Engineer: The target is antibiotic biosynthesis monooxygenase from Actinomycetes. Its sequence:
MPTVVATIWPKAEHRQAVVDVFRAVVPKVHEEDGCELYALHEADDRLVLVEQWTSGDALQAHLDGPTIVELNAGLNGRTERQADVVIMSPVPLGDPGKGVVVG
The starting nanobody, numbered sequentially along the chain:
EVQLVESGGGLVQPGGSLRLSCAASGFTFSDSPMAWFRQAPGKEREGVSGIHTKNGSTYYADSVKGRFTISSDNAKNTVYLQMNSLRPEDTAVYYCARLEIEKNRYSYTFFNWYWGKGTLVTVSS

In silico complex, binder last:
């Protein structure tokens, strides 16, 4: 079950417009097979998605899917730099309820 | 080198149709996220429709859904945009675009869109 952290750096003047792109796209991603978590978070200079997928195949289908094309079209001209997507495997440690990301 | 060459633009009356073509080279066409964008004078370039050539999955902006159809022909390395029921607000330069993605074992990097030169569509009575 891959966990994903995706980071987007909106231009300051476009931060709300980028959030609005996610407002349109996030519900569609939640309907994709194998999406266990797709949760947008906000920090001072970036937005961060925390994601979980049931399998590598489900994640690949998402990355090859129409929501990725739609998202990146909506982000065009609105970010300081290219988005970064890190695909991770859990390293379970300690309490199972605290030591892994649960969706 | 990546090349995207649009054609098929022109002047058409409201309610008319046009078919845009985008001939592509310099990358693996059969596994590429591709899109059409448009830019009207004084406006931001906006996404119109996208397709992933690997599996044919598509999206459409709400403003064009039901009127425009994106498709690809992997044998000809070509993406098409069939535009029906055209309206004056569809007047714009239309750009074919390819999203560069680099993937490795632990990450994906989404590079910028690579753009064609554009083709002008004018919808006017």
Every structure and binding effect discussed here is computed, not measured. The first step makes two changes, S57R in CDR2 and F111R in CDR3. What do the old residues do?

Analyst: Ser57 sits against the target's Pro66, and Phe111 lies on its Gln82. The double change comes out far behind in the prediction, so the starting design remains the current lead. The model finds no reliable placement for the variant, leaving no new contacts to read. Possibly two bulky positive charges suit poorly where the old residues only packed.

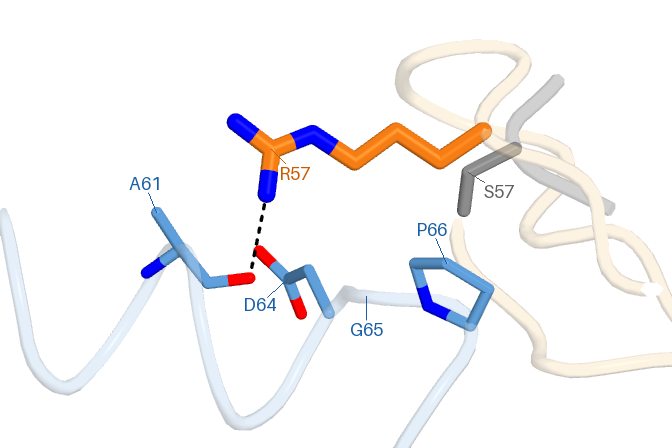
S57R near the target's Asp64 and Pro66, with the old side chain gray, the new one orange and the target's residues blue. Only one of the repeated predictions is pictured each time, with dashes for its possible hydrogen bonds; the description keeps to bonds found in a majority of the models.

Engineer: Next, on the same lead: S57K and Y59V in CDR2, with Y106F in CDR3.

Analyst: Ser57 touches Pro66. Tyr59 covers the target's Val69, Glu70 and Ala73, while Tyr106 pairs backbone to backbone with Ile87. Far behind the current lead is where this step comes out in the prediction, and the lead stands. Again the pose is unreliable. Valine is much smaller than tyrosine, which may cost cover at position 59, but three changes at once hide the culprit.

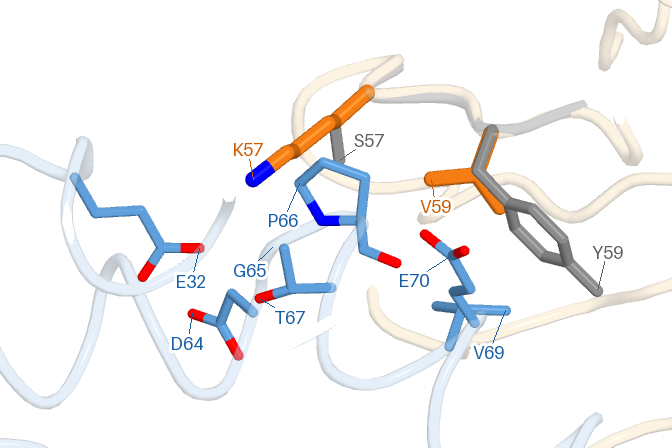
S57K and Y59V laid onto the earlier design's pose, near the target's Pro66, Val69 and Glu70.

Engineer: Now G50R and Y59S in CDR2, again with Y106F.

Analyst: Gly50 only grazes the target's Val69; Tyr59 and Tyr106 have the roles just described. In the prediction this comes out far behind, and the lead is unchanged. No dependable interface emerges. Serine lacks tyrosine's broad aromatic surface, a plausible part of the loss, though no change is tested alone.

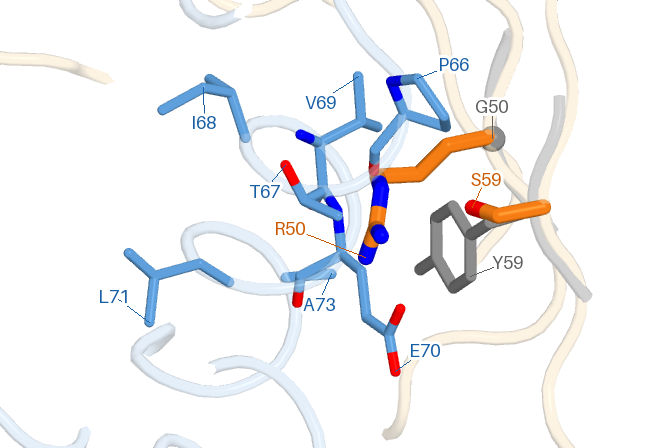
G50R and Y59S laid onto the earlier design's pose, near the target's Val69, Glu70 and Ala73.

Engineer: What about G50S in CDR2 with Y106E and F110Y in CDR3?

Analyst: Phe110 packs against the target's Ile68 and Val85, Gly50 is at the edge near Val69, and Tyr106 holds its backbone pairing with Ile87. The trio comes out far behind in the prediction and is dropped. Its placement can't be trusted, so there are no replacement contacts to compare. Glutamate brings a negative charge close to greasy Ile87, which may hurt; the other two changes could matter as well.

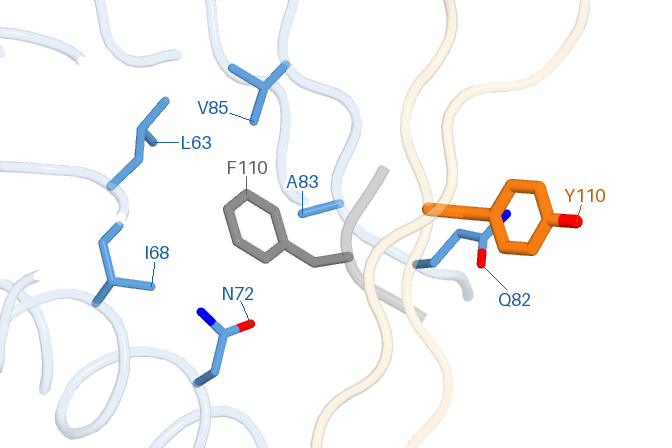
F110Y laid onto the earlier design's pose, near the target's Ile68, Gln82 and Val85.

Engineer: The next step combines G50E and H52K in CDR2 with Y108D in CDR3.

Analyst: His52 packs on the target's Asp64. Tyr108 does more: it hydrogen-bonds to Gln60, lies on Leu63, Val85 and Ile87, and pairs backbone to backbone with Val85. Gly50 contributes little. Once more the variant comes out far behind in the prediction, leaving the lead in place, and the model offers no firm pose. Small, negatively charged aspartate is probably a poor stand-in for a broad tyrosine, but the step doesn't isolate it.

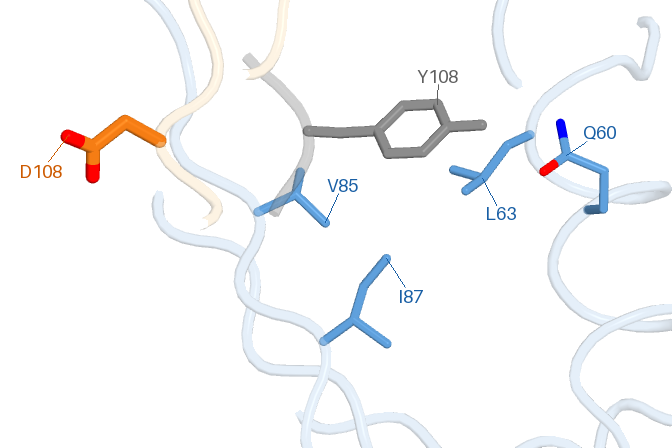
Y108D laid onto the earlier design's pose, near the target's Gln60, Leu63, Val85 and Ile87.

Engineer: Position 108 again, this time Y108R, together with its CDR3 neighbor S107G.

Analyst: Tyr108 has the contacts just listed, and Ser107 skims Val85, Val86 and Ile87. This pair comes out ahead in the prediction and becomes the current lead. Arg108 now forms a salt bridge with the target's Asp84 and packs on Val86. Nearby, Thr109 takes up the backbone pairing with Val85, while Tyr106 loses its pairing with Ile87. Opposite charges meeting at Asp84 may help, though Gly107 could share the credit.

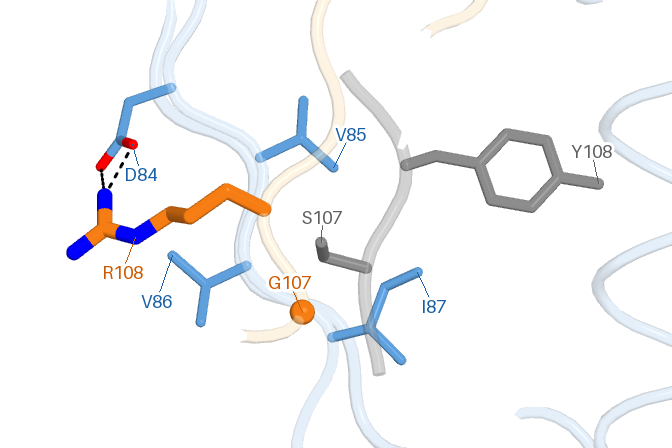
S107G and Y108R, with the old binder laid onto the new pose, near the target's Asp84, Val85, Val86 and Ile87.

Engineer: Starting from that lead: K54L and T58Y in CDR2, plus R108Y.

Analyst: Lys54 makes a salt bridge with the target's Asp64, Thr58 brushes Pro66, and Arg108 pairs with Asp84. The variant comes out behind the lead in the prediction and isn't kept. Leu54 hardly meets Asp64, Asn55 loses its hydrogen bond to that residue's backbone, and Tyr108 keeps only the packing on Val86. Leucine has no charge to offer Asp64, a likely contributor among the three changes.

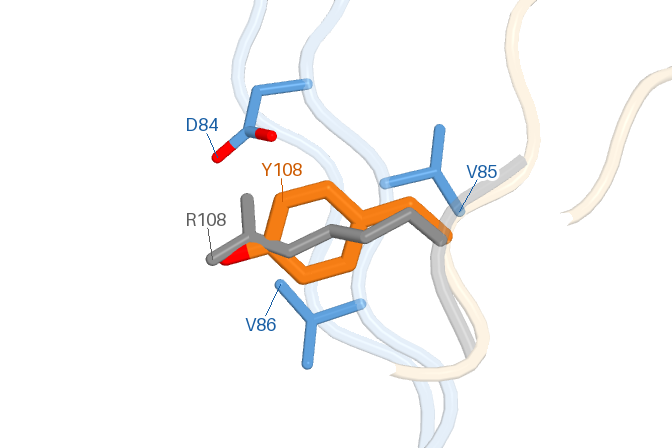
R108Y near the target's Asp84, Val85 and Val86.

Engineer: Then two small CDR3 changes, G107A and T109S.

Analyst: Gly107 lies lightly along Val85 to Ile87; Thr109 packs on Val85 and shares a backbone pairing with it. Small as they are, these changes come out far behind in the prediction, and the lead survives. Ala107 gains a backbone pairing with Ile87, and Ser109 keeps both of threonine's contacts. The contacts therefore don't explain the drop.

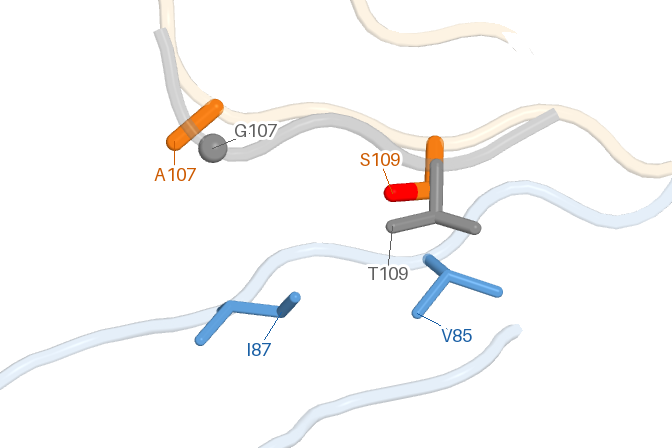
G107A and T109S near the target's Val85 and Ile87.

Engineer: A single change next: W113F, near the end of CDR3.

Analyst: Trp113 hydrogen-bonds through its side chain to the backbone of the target's Asn72 and packs on Asn72, Ala73 and Asn76. Phenylalanine here comes out far behind in the prediction, so Trp113 stays. The pose is no longer reliable. Phenylalanine is smaller and can't make that side-chain hydrogen bond, which may explain the loss; with only one change, the effect belongs to this position.

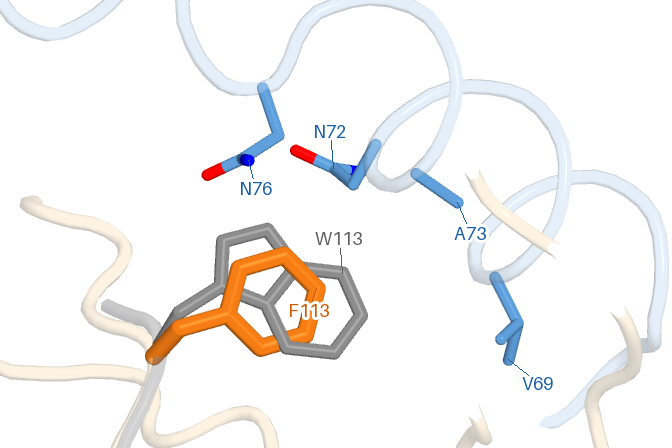
W113F laid onto the earlier design's pose, near the target's Asn72, Ala73 and Asn76.

Engineer: Another single change: T109I in CDR3.

Analyst: In the current lead, Thr109 packs on Val85 and pairs with its backbone. The isoleucine version comes out far ahead in the prediction and is the new current lead. Ile109 keeps the backbone pairing and now packs on Leu63, Val85 and Ile87 together. A larger, greasier side chain plausibly suits this hydrophobic patch, and nothing else changed to share the credit.

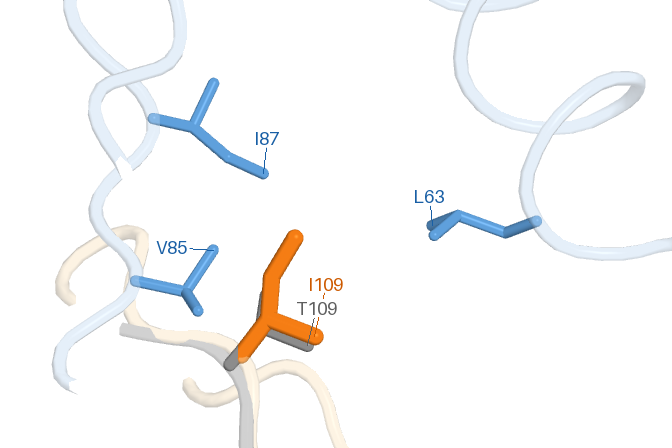
T109I near the target's Leu63, Val85 and Ile87.

Engineer: With Ile109 in place, consider D31T in CDR1, G107S and R108Y.

Analyst: Asp31 sits close to the target's Asp64, like charge near like charge. Gly107 now pairs backbone to backbone with Ile87, and Arg108 bridges to Asp84. The combination comes out behind in the prediction and goes no further. Thr31 finds no lasting partner, Ser107 keeps its pairing and adds packing on Ile87, and Tyr108 retains only Val86. Losing the arginine's charge pairing may contribute, but the step can't separate the three.

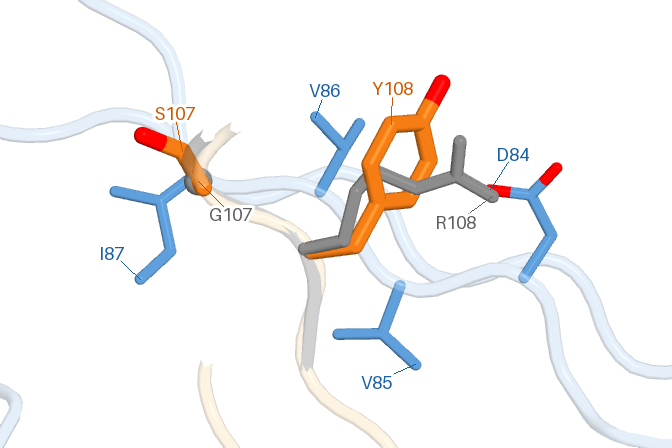
G107S and R108Y near the target's Asp84, Val85, Val86 and Ile87.

Engineer: Y59E alone, in CDR2?

Analyst: Tyr59 packs on the target's Val69 and Glu70. Its replacement comes out behind in the prediction, and tyrosine is retained. Glu59 still lies against Glu70 but loses Val69, even as Phe111 picks up Leu63. Two negative charges side by side probably repel.

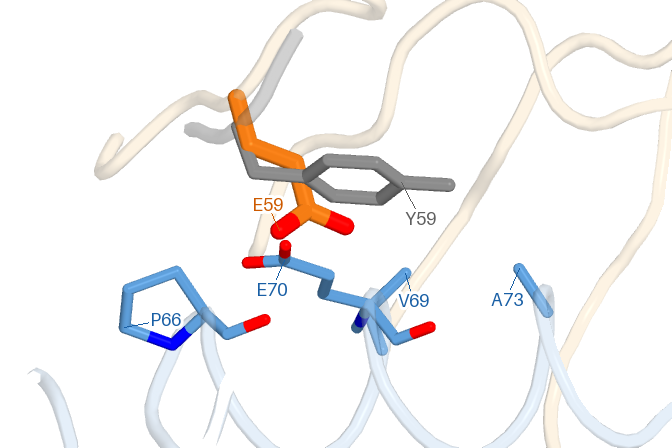
Y59E near the target's Pro66, Val69, Glu70 and Ala73.

Engineer: And the uncharged Y59Q, combined with G107A and N112S in CDR3?

Analyst: Besides Tyr59's packing and Gly107's backbone pairing, the lead has Asn112 hydrogen-bonded to the target's Gln82. Taken together, the changes come out behind in the prediction and are set aside. Gln59 touches Pro66 and Glu70 but not Val69, Ala107 keeps its pairing, and Ser112 barely reaches Gln82. Glutamine has no aromatic ring to cover Val69, one possible reason among several.

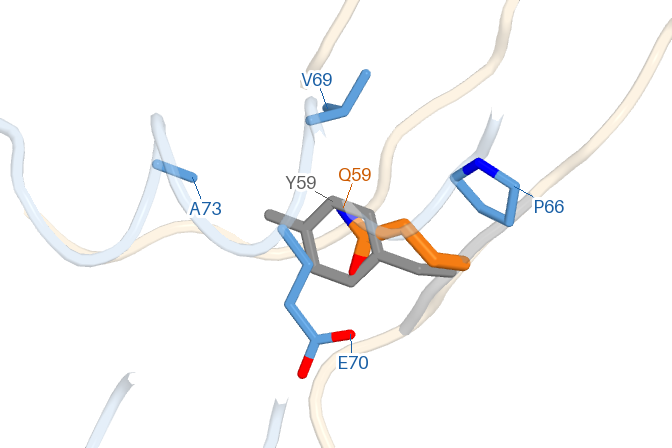
Y59Q near the target's Pro66, Val69, Glu70 and Ala73.

Engineer: Three CDR3 changes now: L99F, G107P and I109Q.

Analyst: Leu99 packs on the target's Asn72, Gly107 pairs with Ile87's backbone, and Ile109 fills the patch of Leu63, Val85 and Ile87. In the prediction the variant comes out far behind, without a trustworthy pose, and the lead holds. Polar glutamine is probably a poor match for that greasy patch, though the other changes may also do harm.

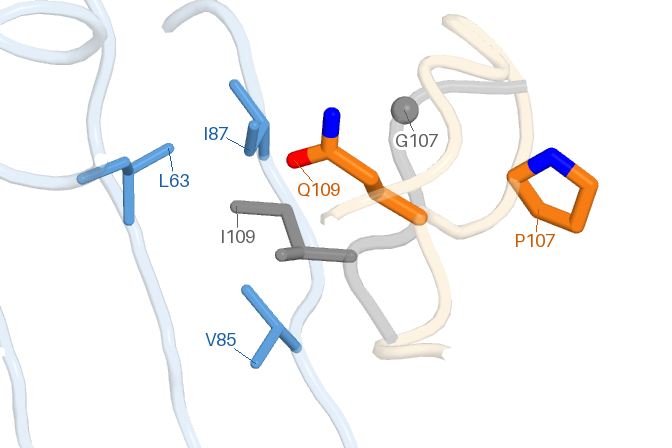
G107P and I109Q near the target's Leu63, Val85 and Ile87.

Engineer: The next set is P33A in CDR1 with H52Q and S57G in CDR2.

Analyst: Pro33 packs on the target's Val69, His52 on Asp64 and Ser57 on Pro66. The set comes out ahead in the prediction and becomes the current lead. Gln52's side chain hydrogen-bonds to the backbone of Leu63 and Gly65 and packs on Asp64, Gly65 and Val69. Ala33 and Gly57 touch less than before, while Tyr59 regains Ala73. Glutamine's polar side chain seems well suited to exposed backbone, but the three changes aren't separated.

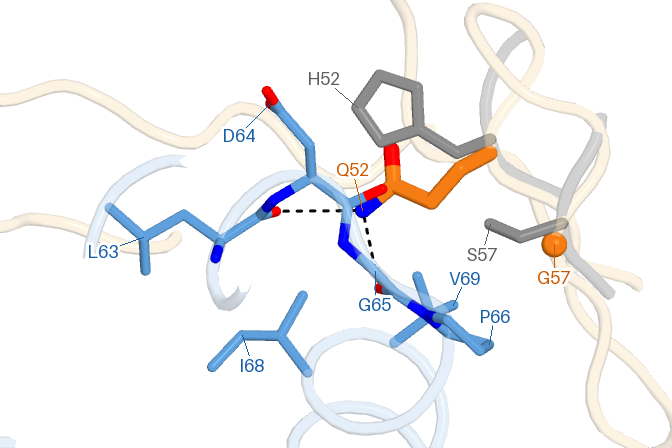
H52Q and S57G near the target's Leu63, Asp64, Gly65 and Pro66.

Engineer: On that lead, T58R by itself?

Analyst: Thr58 is a marginal neighbor of Pro66. The change comes out level with the lead in the prediction, so the lead is left as it is. Arg58 is just as marginal, and Tyr59 lets go of Ala73. With so little contact before or after, the position appears tolerant.

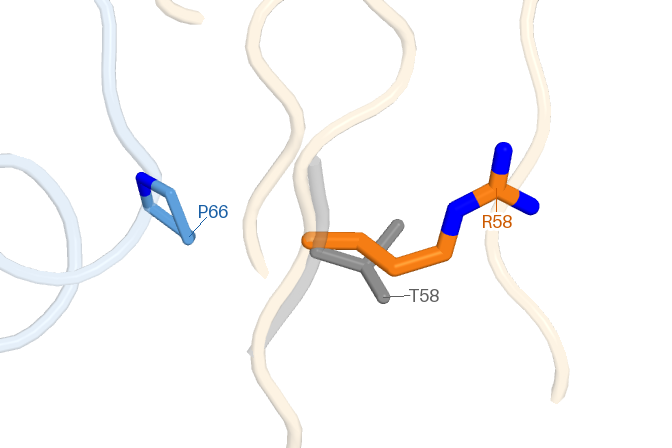
T58R near the target's Pro66.

Engineer: R108M, I109T and W113F together?

Analyst: Arg108 bridges to Asp84, hydrogen-bonds to Val85's backbone and packs on Val86; Ile109 fills its greasy patch; Trp113 packs on Asn72, Ala73 and Asn76. The triple change comes out far behind in the prediction and is rejected. Met108 has only faint contacts, Thr109 keeps just Val85, and Phe113 touches the same three residues as tryptophan. Thr109's smaller greasy surface probably contributes, but the blame can't be divided.

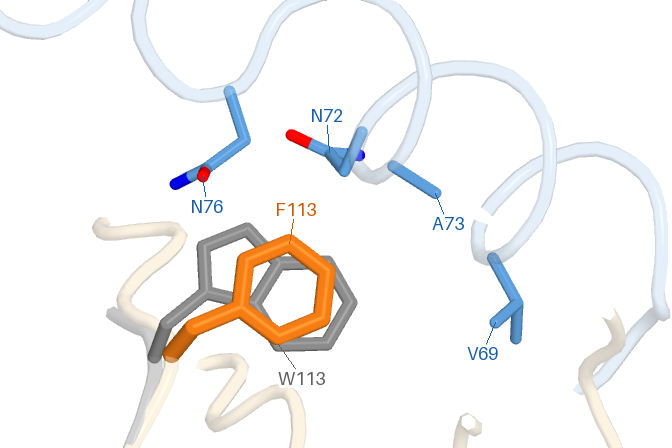
W113F near the target's Val69, Asn72, Ala73 and Asn76.

Engineer: And T58V with R108H?

Analyst: Thr58 still only skims Pro66, and Arg108 has the three contacts just named. This pair comes out even with the lead in the prediction, so neither change is adopted. Val58 is no closer to Pro66, and His108 keeps Val86 but not the salt bridge or the hydrogen bond. The contacts don't explain why that loss costs nothing.

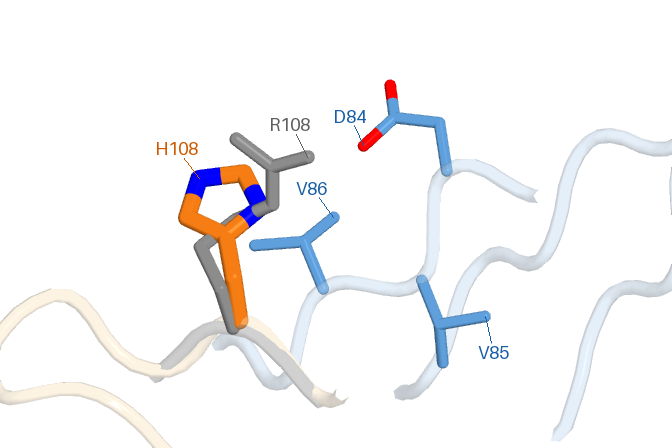
R108H near the target's Asp84, Val85 and Val86.

Engineer: Which design stands as the overall best?

Analyst: The one carrying P33A, H52Q, S57G, S107G, Y108R and T109I. It comes out far ahead of the starting design in the prediction. Its sequence:
EVQLVESGGGLVQPGGSLRLSCAASGFTFSDSAMAWFRQAPGKEREGVSGIQTKNGGTYYADSVKGRFTISSDNAKNTVYLQMNSLRPEDTAVYYCARLEIEKNRYGRIFFNWYWGKGTLVTVSS

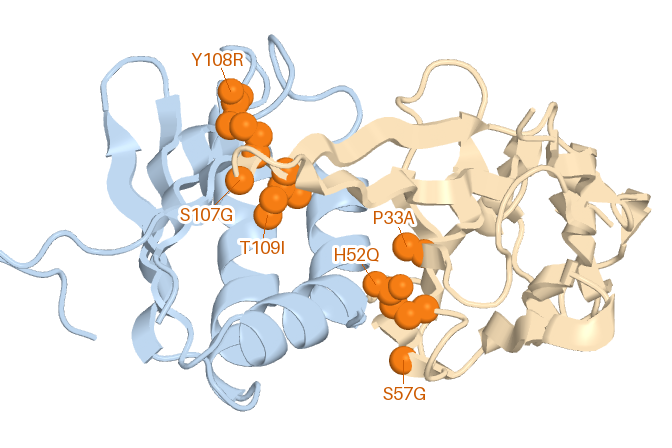
The whole final complex, with the target pale blue, the binder pale orange and the side chains that differ from the start as orange spheres.

Engineer: So what does this target want from a binder?

Analyst: The predictions favor a greasy side chain at 109, against Leu63, Val85 and Ile87. Isoleucine's gain is the clearest lesson, since it was tested alone; serine, glutamine and threonine all fell behind, but in company. They also favor tryptophan at 113, over Asn72, Ala73 and Asn76, where phenylalanine alone was costly. At 59 they favor tyrosine beside Val69 and Glu70: glutamate alone lost ground, and valine, serine and glutamine did so within groups.

Other lessons are softer. The target's acids invite positive charge: Lys54 meets Asp64, and Arg108 meets Asp84. Yet histidine at 108, paired with T58V, held level, so that second bridge may be dispensable. Gln52 looks useful for reaching the backbone of Leu63 and Gly65, and glycine at 107 is in the best design, but neither was tested alone. Position 58 seems free to vary.

What to avoid, on these predictions, is a negative charge next to Glu70, a polar residue in the greasy patch, or a smaller ring in place of Trp113. Changes at Gly50 and Tyr106 also went badly each time, always alongside others, so caution there is reasonable but unproven.